Mutating a nanobody against a DUF2922 domain-containing protein

The target, a DUF2922 domain-containing protein from Bacillota: MNRTLEMVFRAANGREVTISLADPLENLTLADVTTVMEDIIARNIFITTGGELRDIVDARIRTRETVSLA

The starting nanobody, numbered sequentially along its chain: QVQLVETGGGLVQTGGSLRLSCKASGRTSSILVDGWFRQAPGKERDFVAKILSIFGRTTYADSVKGRFTISRDNASNMVYLLMNNLKPEDTAVYYCAAIALYIDESDHPSLQKYWGQGTQVTVSS

Structure prediction before any mutation:
């Protein structure tokens, strides 16, 4: 089972920007991820095509499972 | 972009203490989370503790709460795990880990996860 953390931000131009981490650390809580996302915004070191990251939109875990039929 | 090296492992008797150290080098200002994990023989790698770069919030696995303390010294780029009241069940290879910001040559942001090579902790009865 493959797990990806997706952190969705809103950039200055209003578009959404997603930063992903494959196989995130275990025991991540919503509070932990939110704190990390706030840290990312506060550091303000990314220049996206839509400008600076401004707001948190969503944080989610996407899972993908492949089942062998053999 | 970030390299991690653990030290401080060894052999200790039940009830004893050890302090593990993890030195980060490279692009260390980009680190957002530091953590410790362990892997006992024949088992999967288990979470032990983590500390967030901002505000220093710590989280521990239930099995180590009250006995282990994670801390970070930003000036030296060191992360520590103080392990008190050690038990034979704590025997494992201990790994430090970090999640850091990564910006590629096209200025696309991403996160990367980094691991140290591990240090052995053996707790004898």

All structures and binding effects described here are predicted by computation, not measured.

1. The starting nanobody is the first incumbent, the best design so far, on which each mutant is built. Its Leu52, in CDR2, rests against Thr35 on a target helix. What does lysine in place of Leu52 do?

Prediction: The mutant is predicted to bind far worse, and no reliable pose emerges for it. Lysine probably puts a charge where close packing would strip away its water.

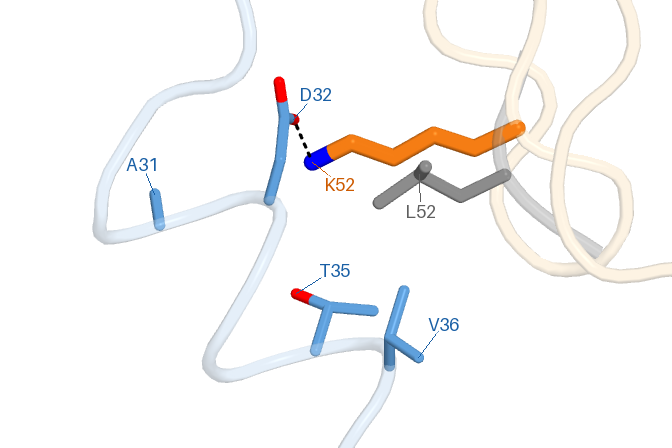
Lysine (orange) in place of Leu52 (gray), with target residues Ala31, Asp32, Thr35 and Val36 (blue). In every panel, a dashed line is a polar contact in that particular model; the description keeps to bonds found in a majority of the models.

2. How does threonine in place of Leu52, a small, uncharged partner for the target's Thr35, compare with the incumbent?

Prediction: Worse binding is predicted, again with an uncertain pose. Threonine is shorter and more polar than leucine, so it may cover less of the helix. Leu52 stays.

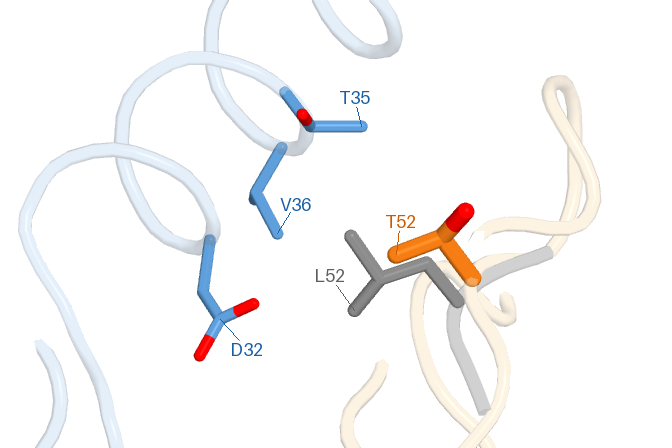
Threonine in place of Leu52, with target Asp32, Thr35 and Val36.

3. In CDR3, the nanobody's Leu111 lies against Met7, Ile19 and Leu21 on the target's strands. What follows from methionine in place of Leu111?

Prediction: The mutant is predicted to bind about as well as the incumbent, which stays. Methionine touches the same residues, and its backbone hydrogen-bonds to that of target Ser20. One pliable, nonpolar side chain seems able to stand in for another here.

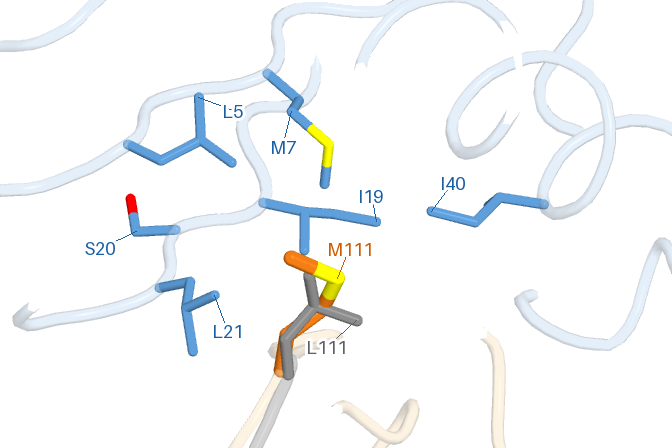
Methionine in place of Leu111, with target Met7, Ile19, Ser20 and Leu21.

4. What if the target's Met7, Ile19 and Leu21 meet arginine in place of Leu111?

Prediction: This mutant is predicted to bind far worse and is set aside. It cannot be placed on the target with confidence, but a likely cause is the cost of pressing a long, charged side chain into a hydrophobic patch.

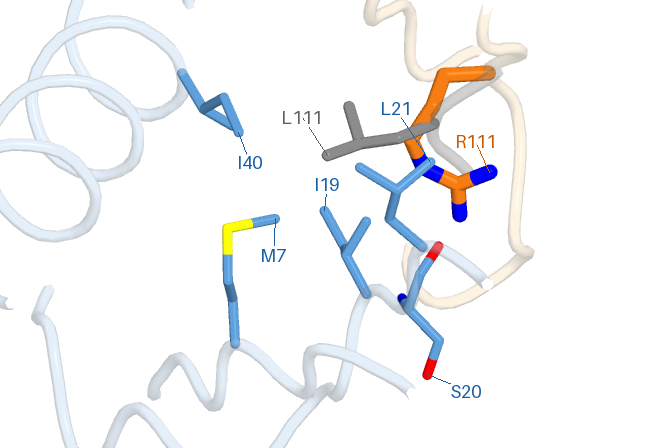
Arginine in place of Leu111, laid onto the incumbent's pose, with target Met7, Ile19 and Leu21.

5. Val33, in the nanobody's CDR1, only grazes the target's Leu25 and Val36. Does alanine in place of Val33 make a difference?

Prediction: It does: the mutant is predicted to bind worse, with no dependable pose, so valine is kept. Such light contacts do not explain the loss. Valine may help hold the neighboring loop in shape.

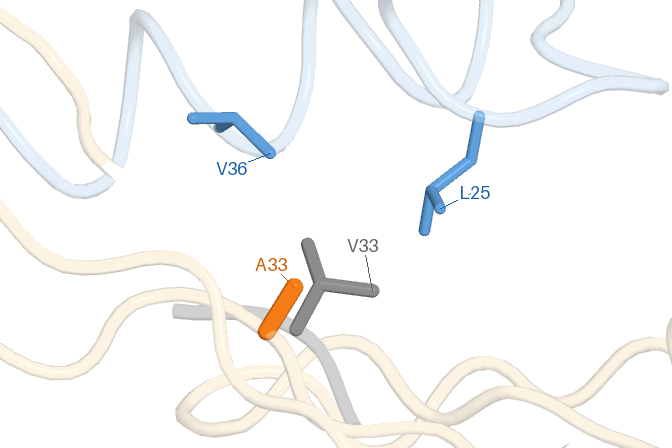
Alanine in place of Val33, with target Leu25 and Val36.

6. The nanobody's Pro109, in CDR3, leans on Phe46 in a target loop. How does phenylalanine in place of Pro109 fare?

Prediction: It is predicted to bind worse than the incumbent, and its position on the target is unclear. Aromatic rings can pack well together, but this spot may lack room for a broad, rigid one.

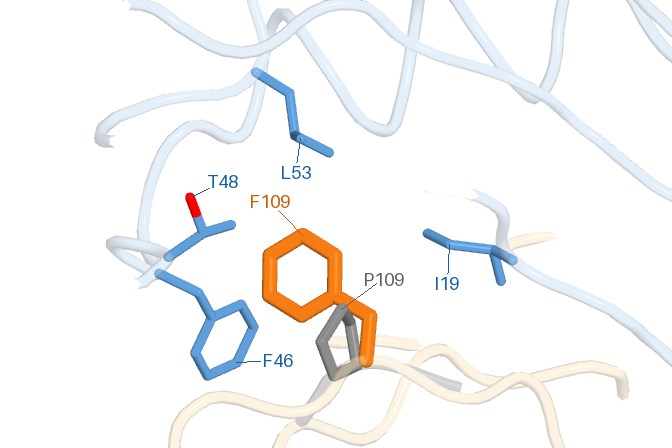
Phenylalanine in place of Pro109, with target Ile19, Phe46, Thr48 and Leu53.

7. Leu32, in CDR1, nestles among Val36, Asp39, Ile40 and Arg43 of the target helix. What happens with tyrosine in place of Leu32?

Prediction: Binding is predicted to be worse, and the incumbent holds. Tyrosine still meets target Val36, Asp39 and Ile40, but not Arg43. The nanobody's Phe55 gains contact with target Thr35, while its Lys50, Leu101 and Ile103 lose their packing against target Asp32, Ile40 and Ile45, respectively. The larger ring probably nudges the surfaces out of register.

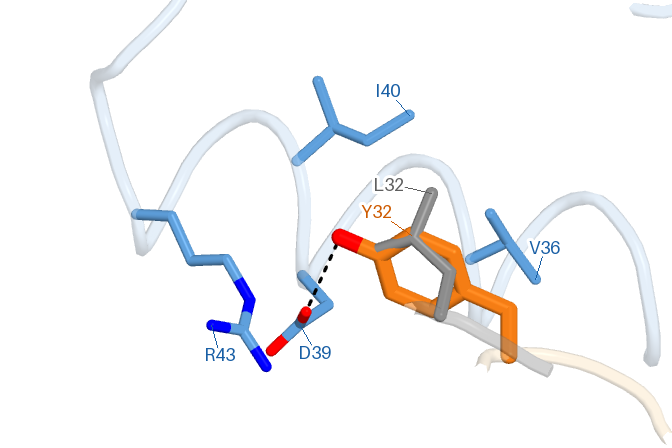
Tyrosine in place of Leu32, with target Val36, Asp39, Ile40 and Arg43.

8. Leu101, in CDR3, contacts the target's Ile40, Ile45 and Phe46. What is the effect of proline in place of Leu101?

Prediction: The mutant is predicted to bind better and becomes the incumbent. Proline keeps target Ile45 and Phe46 but gives up Ile40. The nanobody's Leu32 shifts from target Arg43 to Ile45, and its Leu111 gains target Phe46 and a backbone hydrogen bond with Ser20. Meanwhile, nanobody Lys50 stops packing against target Asp32, and nanobody Ser53 loses its hydrogen bond to target Arg43. Proline restricts the backbone, so it may steady CDR3 in a shape that suits its neighbors.

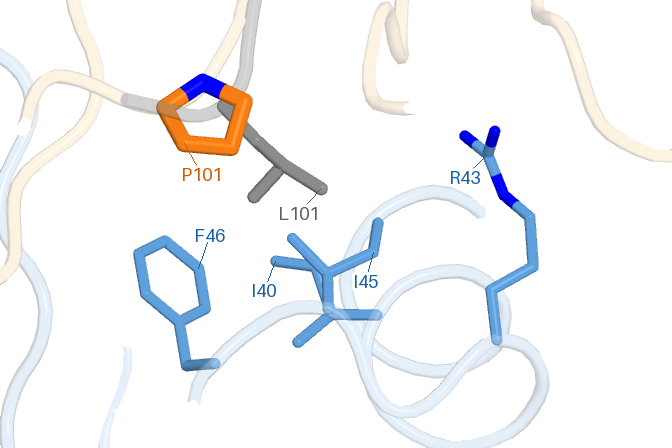
Proline in place of Leu101, with target Ile40, Arg43, Ile45 and Phe46.

9. The nanobody's Leu111 now touches target Met7, Leu21 and Phe46 and pairs its backbone with Ser20. What does phenylalanine in place of Leu111 bring?

Prediction: Far worse binding is predicted, without a trustworthy pose, and leucine remains. Since methionine is tolerated here, the trouble is probably shape: a flat, rigid ring may not fit where a nonpolar chain does.

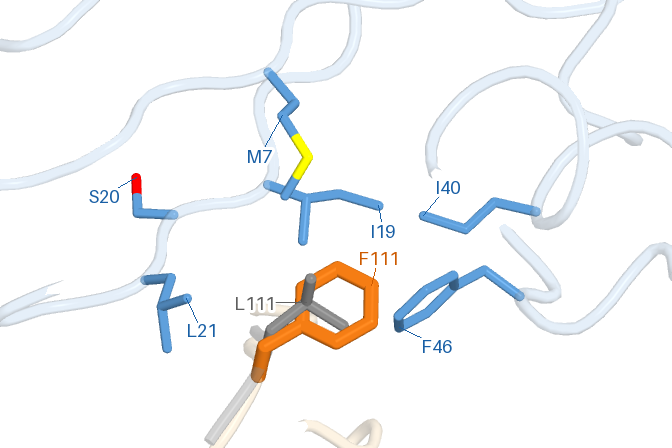
Phenylalanine in place of Leu111, with target Met7, Ser20, Leu21 and Phe46.

10. In the incumbent, Leu32 sits against target Val36, Asp39, Ile40 and Ile45. How does glutamate in place of Leu32 change things?

Prediction: The mutant is predicted to bind far worse and is dropped. Its pose is unresolved, but a carboxylate here would probably be buried among nonpolar groups and repelled by the target's Asp39.

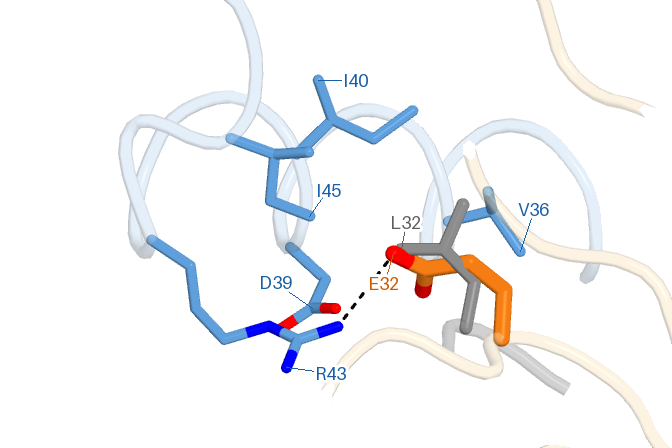
Glutamate in place of Leu32, with target Val36, Asp39, Ile40 and Ile45.

11. Ser110, in CDR3, just brushes the target's Ile19, Ser20 and Phe46. What comes of methionine in place of Ser110?

Prediction: Predicted binding is essentially unchanged, so serine stays. Methionine makes the same faint contacts, which suggests that its added nonpolar surface finds little to settle against.

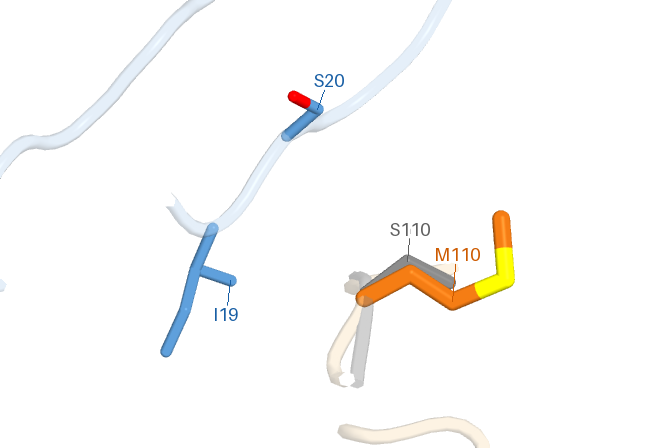
Methionine in place of Ser110, with target Ile19 and Ser20.

12. What about glycine in place of Leu32, removing the side chain that meets target Val36, Asp39, Ile40 and Ile45?

Prediction: The mutant is predicted to bind far worse than the incumbent. Glycine only skims target Val36. The nanobody's Ile31 moves onto target Asp39 and Ile40, and its Ser30 hydrogen-bonds to target Arg43, but its Ser29 and Ile31 lose their backbone bonds to that arginine. Leucine appears both to fill this site and to position CDR1.

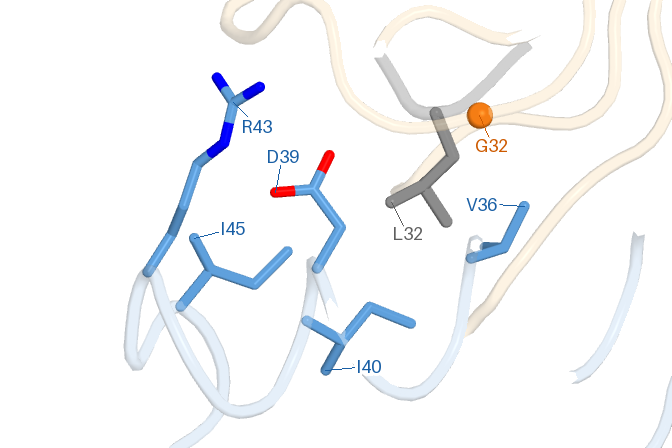
Glycine in place of Leu32, with target Val36, Asp39, Ile40, Arg43 and Ile45.

13. Gln112, in CDR3, has only glancing contact with the target's Leu21. Does asparagine in place of Gln112 matter?

Prediction: Hardly: the mutant is predicted to bind about the same and is not adopted. Asparagine touches target Leu21 just as lightly, while nanobody Lys50 gains packing against target Asn27. The length of this peripheral amide seems unimportant.

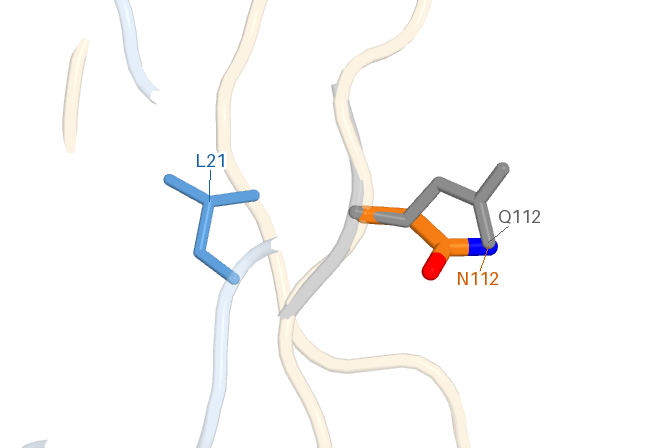
Asparagine in place of Gln112, with target Leu21.

14. The incumbent's Ile54, in CDR2, rests on Asp39 of the target helix. What results from leucine in place of Ile54, an exchange of isomers?

Prediction: Better binding is predicted, making this mutant, which retains Pro101, the incumbent. Leucine spans target Thr35, Glu38 and Asp39. Branching farther from the backbone probably lets it lie along the helix, against the carbon portions of these polar side chains.

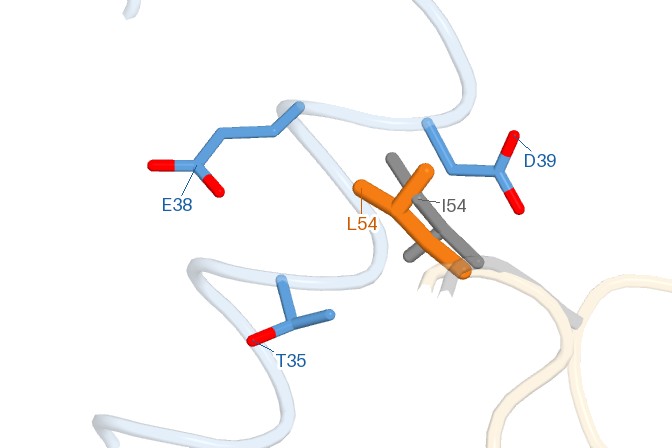
Leucine in place of Ile54, with target Thr35, Glu38 and Asp39.

15. Ile99, in CDR3, presses against the target's Leu21 and Leu25. How does tyrosine in place of Ile99 turn out?

Prediction: The mutant is predicted to bind worse, so Ile99 stays. Tyrosine keeps those contacts, reaches target Leu28 and hydrogen-bonds to the backbone of target Leu25. The contacts therefore do not account for the outcome; crowding by the ring is one possibility.

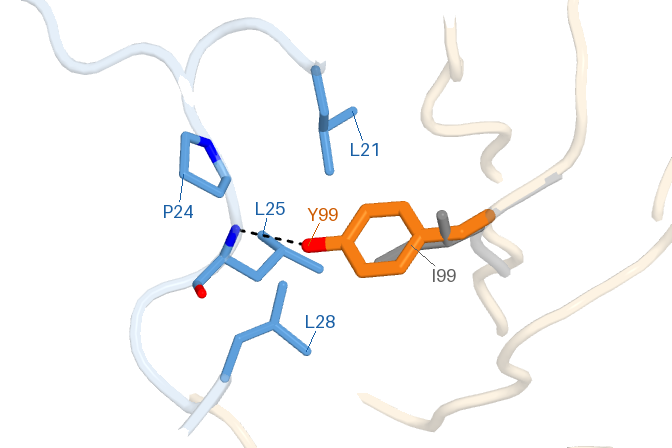
Tyrosine in place of Ile99, with target Leu21, Pro24, Leu25 and Leu28.

16. Lys113, in CDR3, lies along Asp23 and Leu25 in a target loop and hydrogen-bonds to the backbone of that aspartate. What does tyrosine in place of Lys113 do?

Prediction: This mutant is predicted to bind far better and takes over as the incumbent. Tyrosine packs against target Leu21, Pro24 and Leu25 and hydrogen-bonds to the Leu25 backbone. Nanobody Ile99 shifts from target Leu21 to Leu28, nanobody Leu54 gains a backbone hydrogen bond to target Asp39, and nanobody Pro101 leaves target Ile45. The ring probably covers this largely nonpolar surface better than lysine while still offering a polar tip.

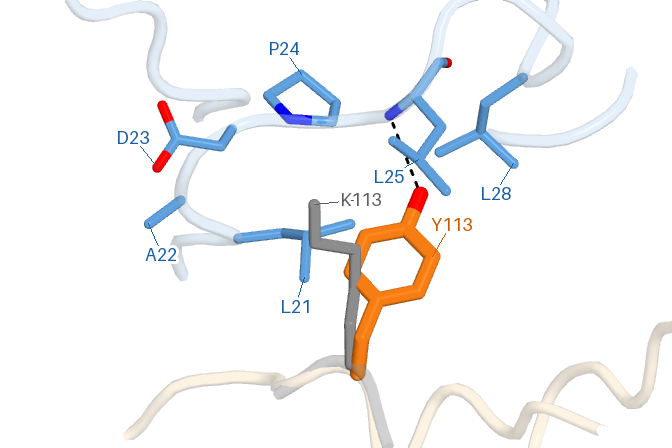
Tyrosine in place of Lys113, with target Leu21, Asp23, Pro24 and Leu25.

17. Lys50, in CDR2, forms a salt bridge with the target's Asp32, lies against it, and hydrogen-bonds to the backbone of target Asn27. What happens with tyrosine in place of Lys50?

Prediction: Here tyrosine is predicted to bind worse, and lysine is kept. The ring contacts target Leu25 and Asp32, with a hydrogen bond to the latter, but the salt bridge and the Asn27 bond are gone. Among other shifts, nanobody Tyr113 loses target Pro24. A neutral hydroxyl is probably a poorer partner for the aspartate than a positive charge.

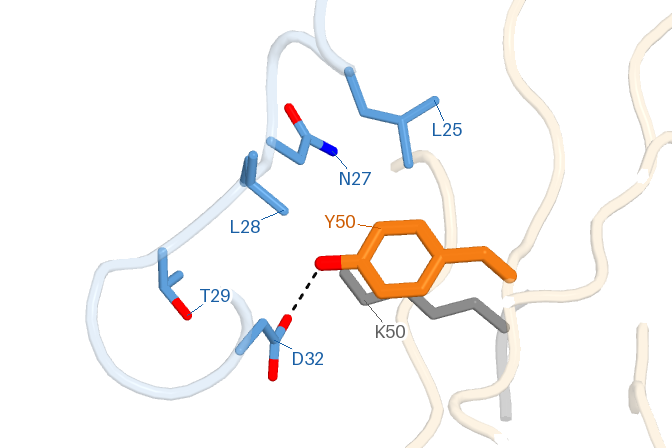
Tyrosine in place of Lys50, with target Leu25, Asn27 and Asp32.

18. The incumbent's Pro109 touches target Ile19 and Phe46. How does leucine in place of Pro109 compare?

Prediction: The two are predicted to bind about equally, and proline stays. Leucine keeps the same partners and adds a hydrogen bond between its backbone and that of target Ser20. An aliphatic side chain seems easier to accommodate here than phenylalanine.

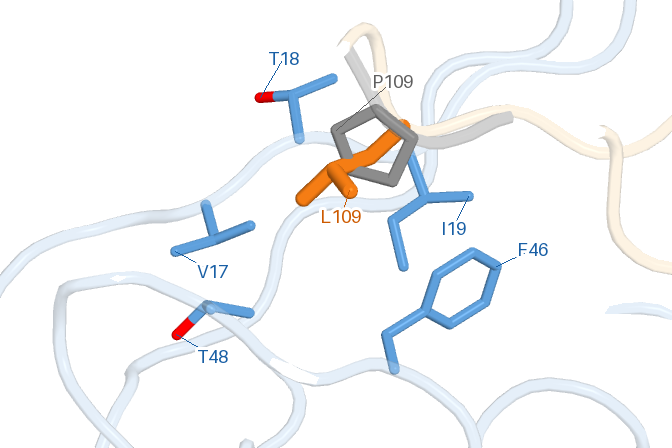
Leucine in place of Pro109, with target Val17, Thr18, Ile19, Phe46 and Thr48.

The best design overall carries proline in place of Leu101, leucine in place of Ile54 and tyrosine in place of Lys113. It is predicted to bind far better than the starting nanobody, with a confidently modelled interface.

Its sequence: QVQLVETGGGLVQTGGSLRLSCKASGRTSSILVDGWFRQAPGKERDFVAKILSLFGRTTYADSVKGRFTISRDNASNMVYLLMNNLKPEDTAVYYCAAIAPYIDESDHPSLQYYWGQGTQVTVSS

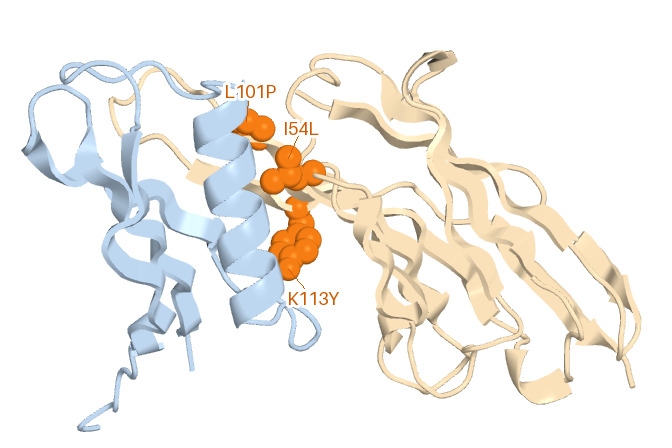
The final complex, with the target pale blue, the nanobody pale orange and the side chains that differ from the start as orange spheres.

Along the target's helix, the predictions favor leucines at nanobody positions 32, 52 and 54. Position 32 appears especially demanding, as a larger ring, a negative charge and loss of the side chain all lower predicted binding. Polar contacts frame these leucines: the nanobody's Lys50 and Arg57 pair with target Asp32, and the CDR1 backbone bonds to target Arg43. Lysine is favored over tyrosine at position 50.

Against the target's strands and Phe46, the predictions favor nonpolar, nonaromatic nanobody residues: leucine or methionine at 111, proline or leucine at 109, and proline at 101. For the target stretch from Leu21 to Leu28, they favor isoleucine at nanobody position 99 and tyrosine at 113, the mutation with the largest predicted gain. The framework's Phe37, Phe47 and Trp115 also cover this stretch, though no mutant tests them.

The predictions argue against charges at nanobody positions 32, 52 and 111, against shrinking 32, 33 or 52, and against aromatic rings at 32, 99, 109 and 111. They appear to reward a side chain that fits its patch of the target over one that merely touches more of it.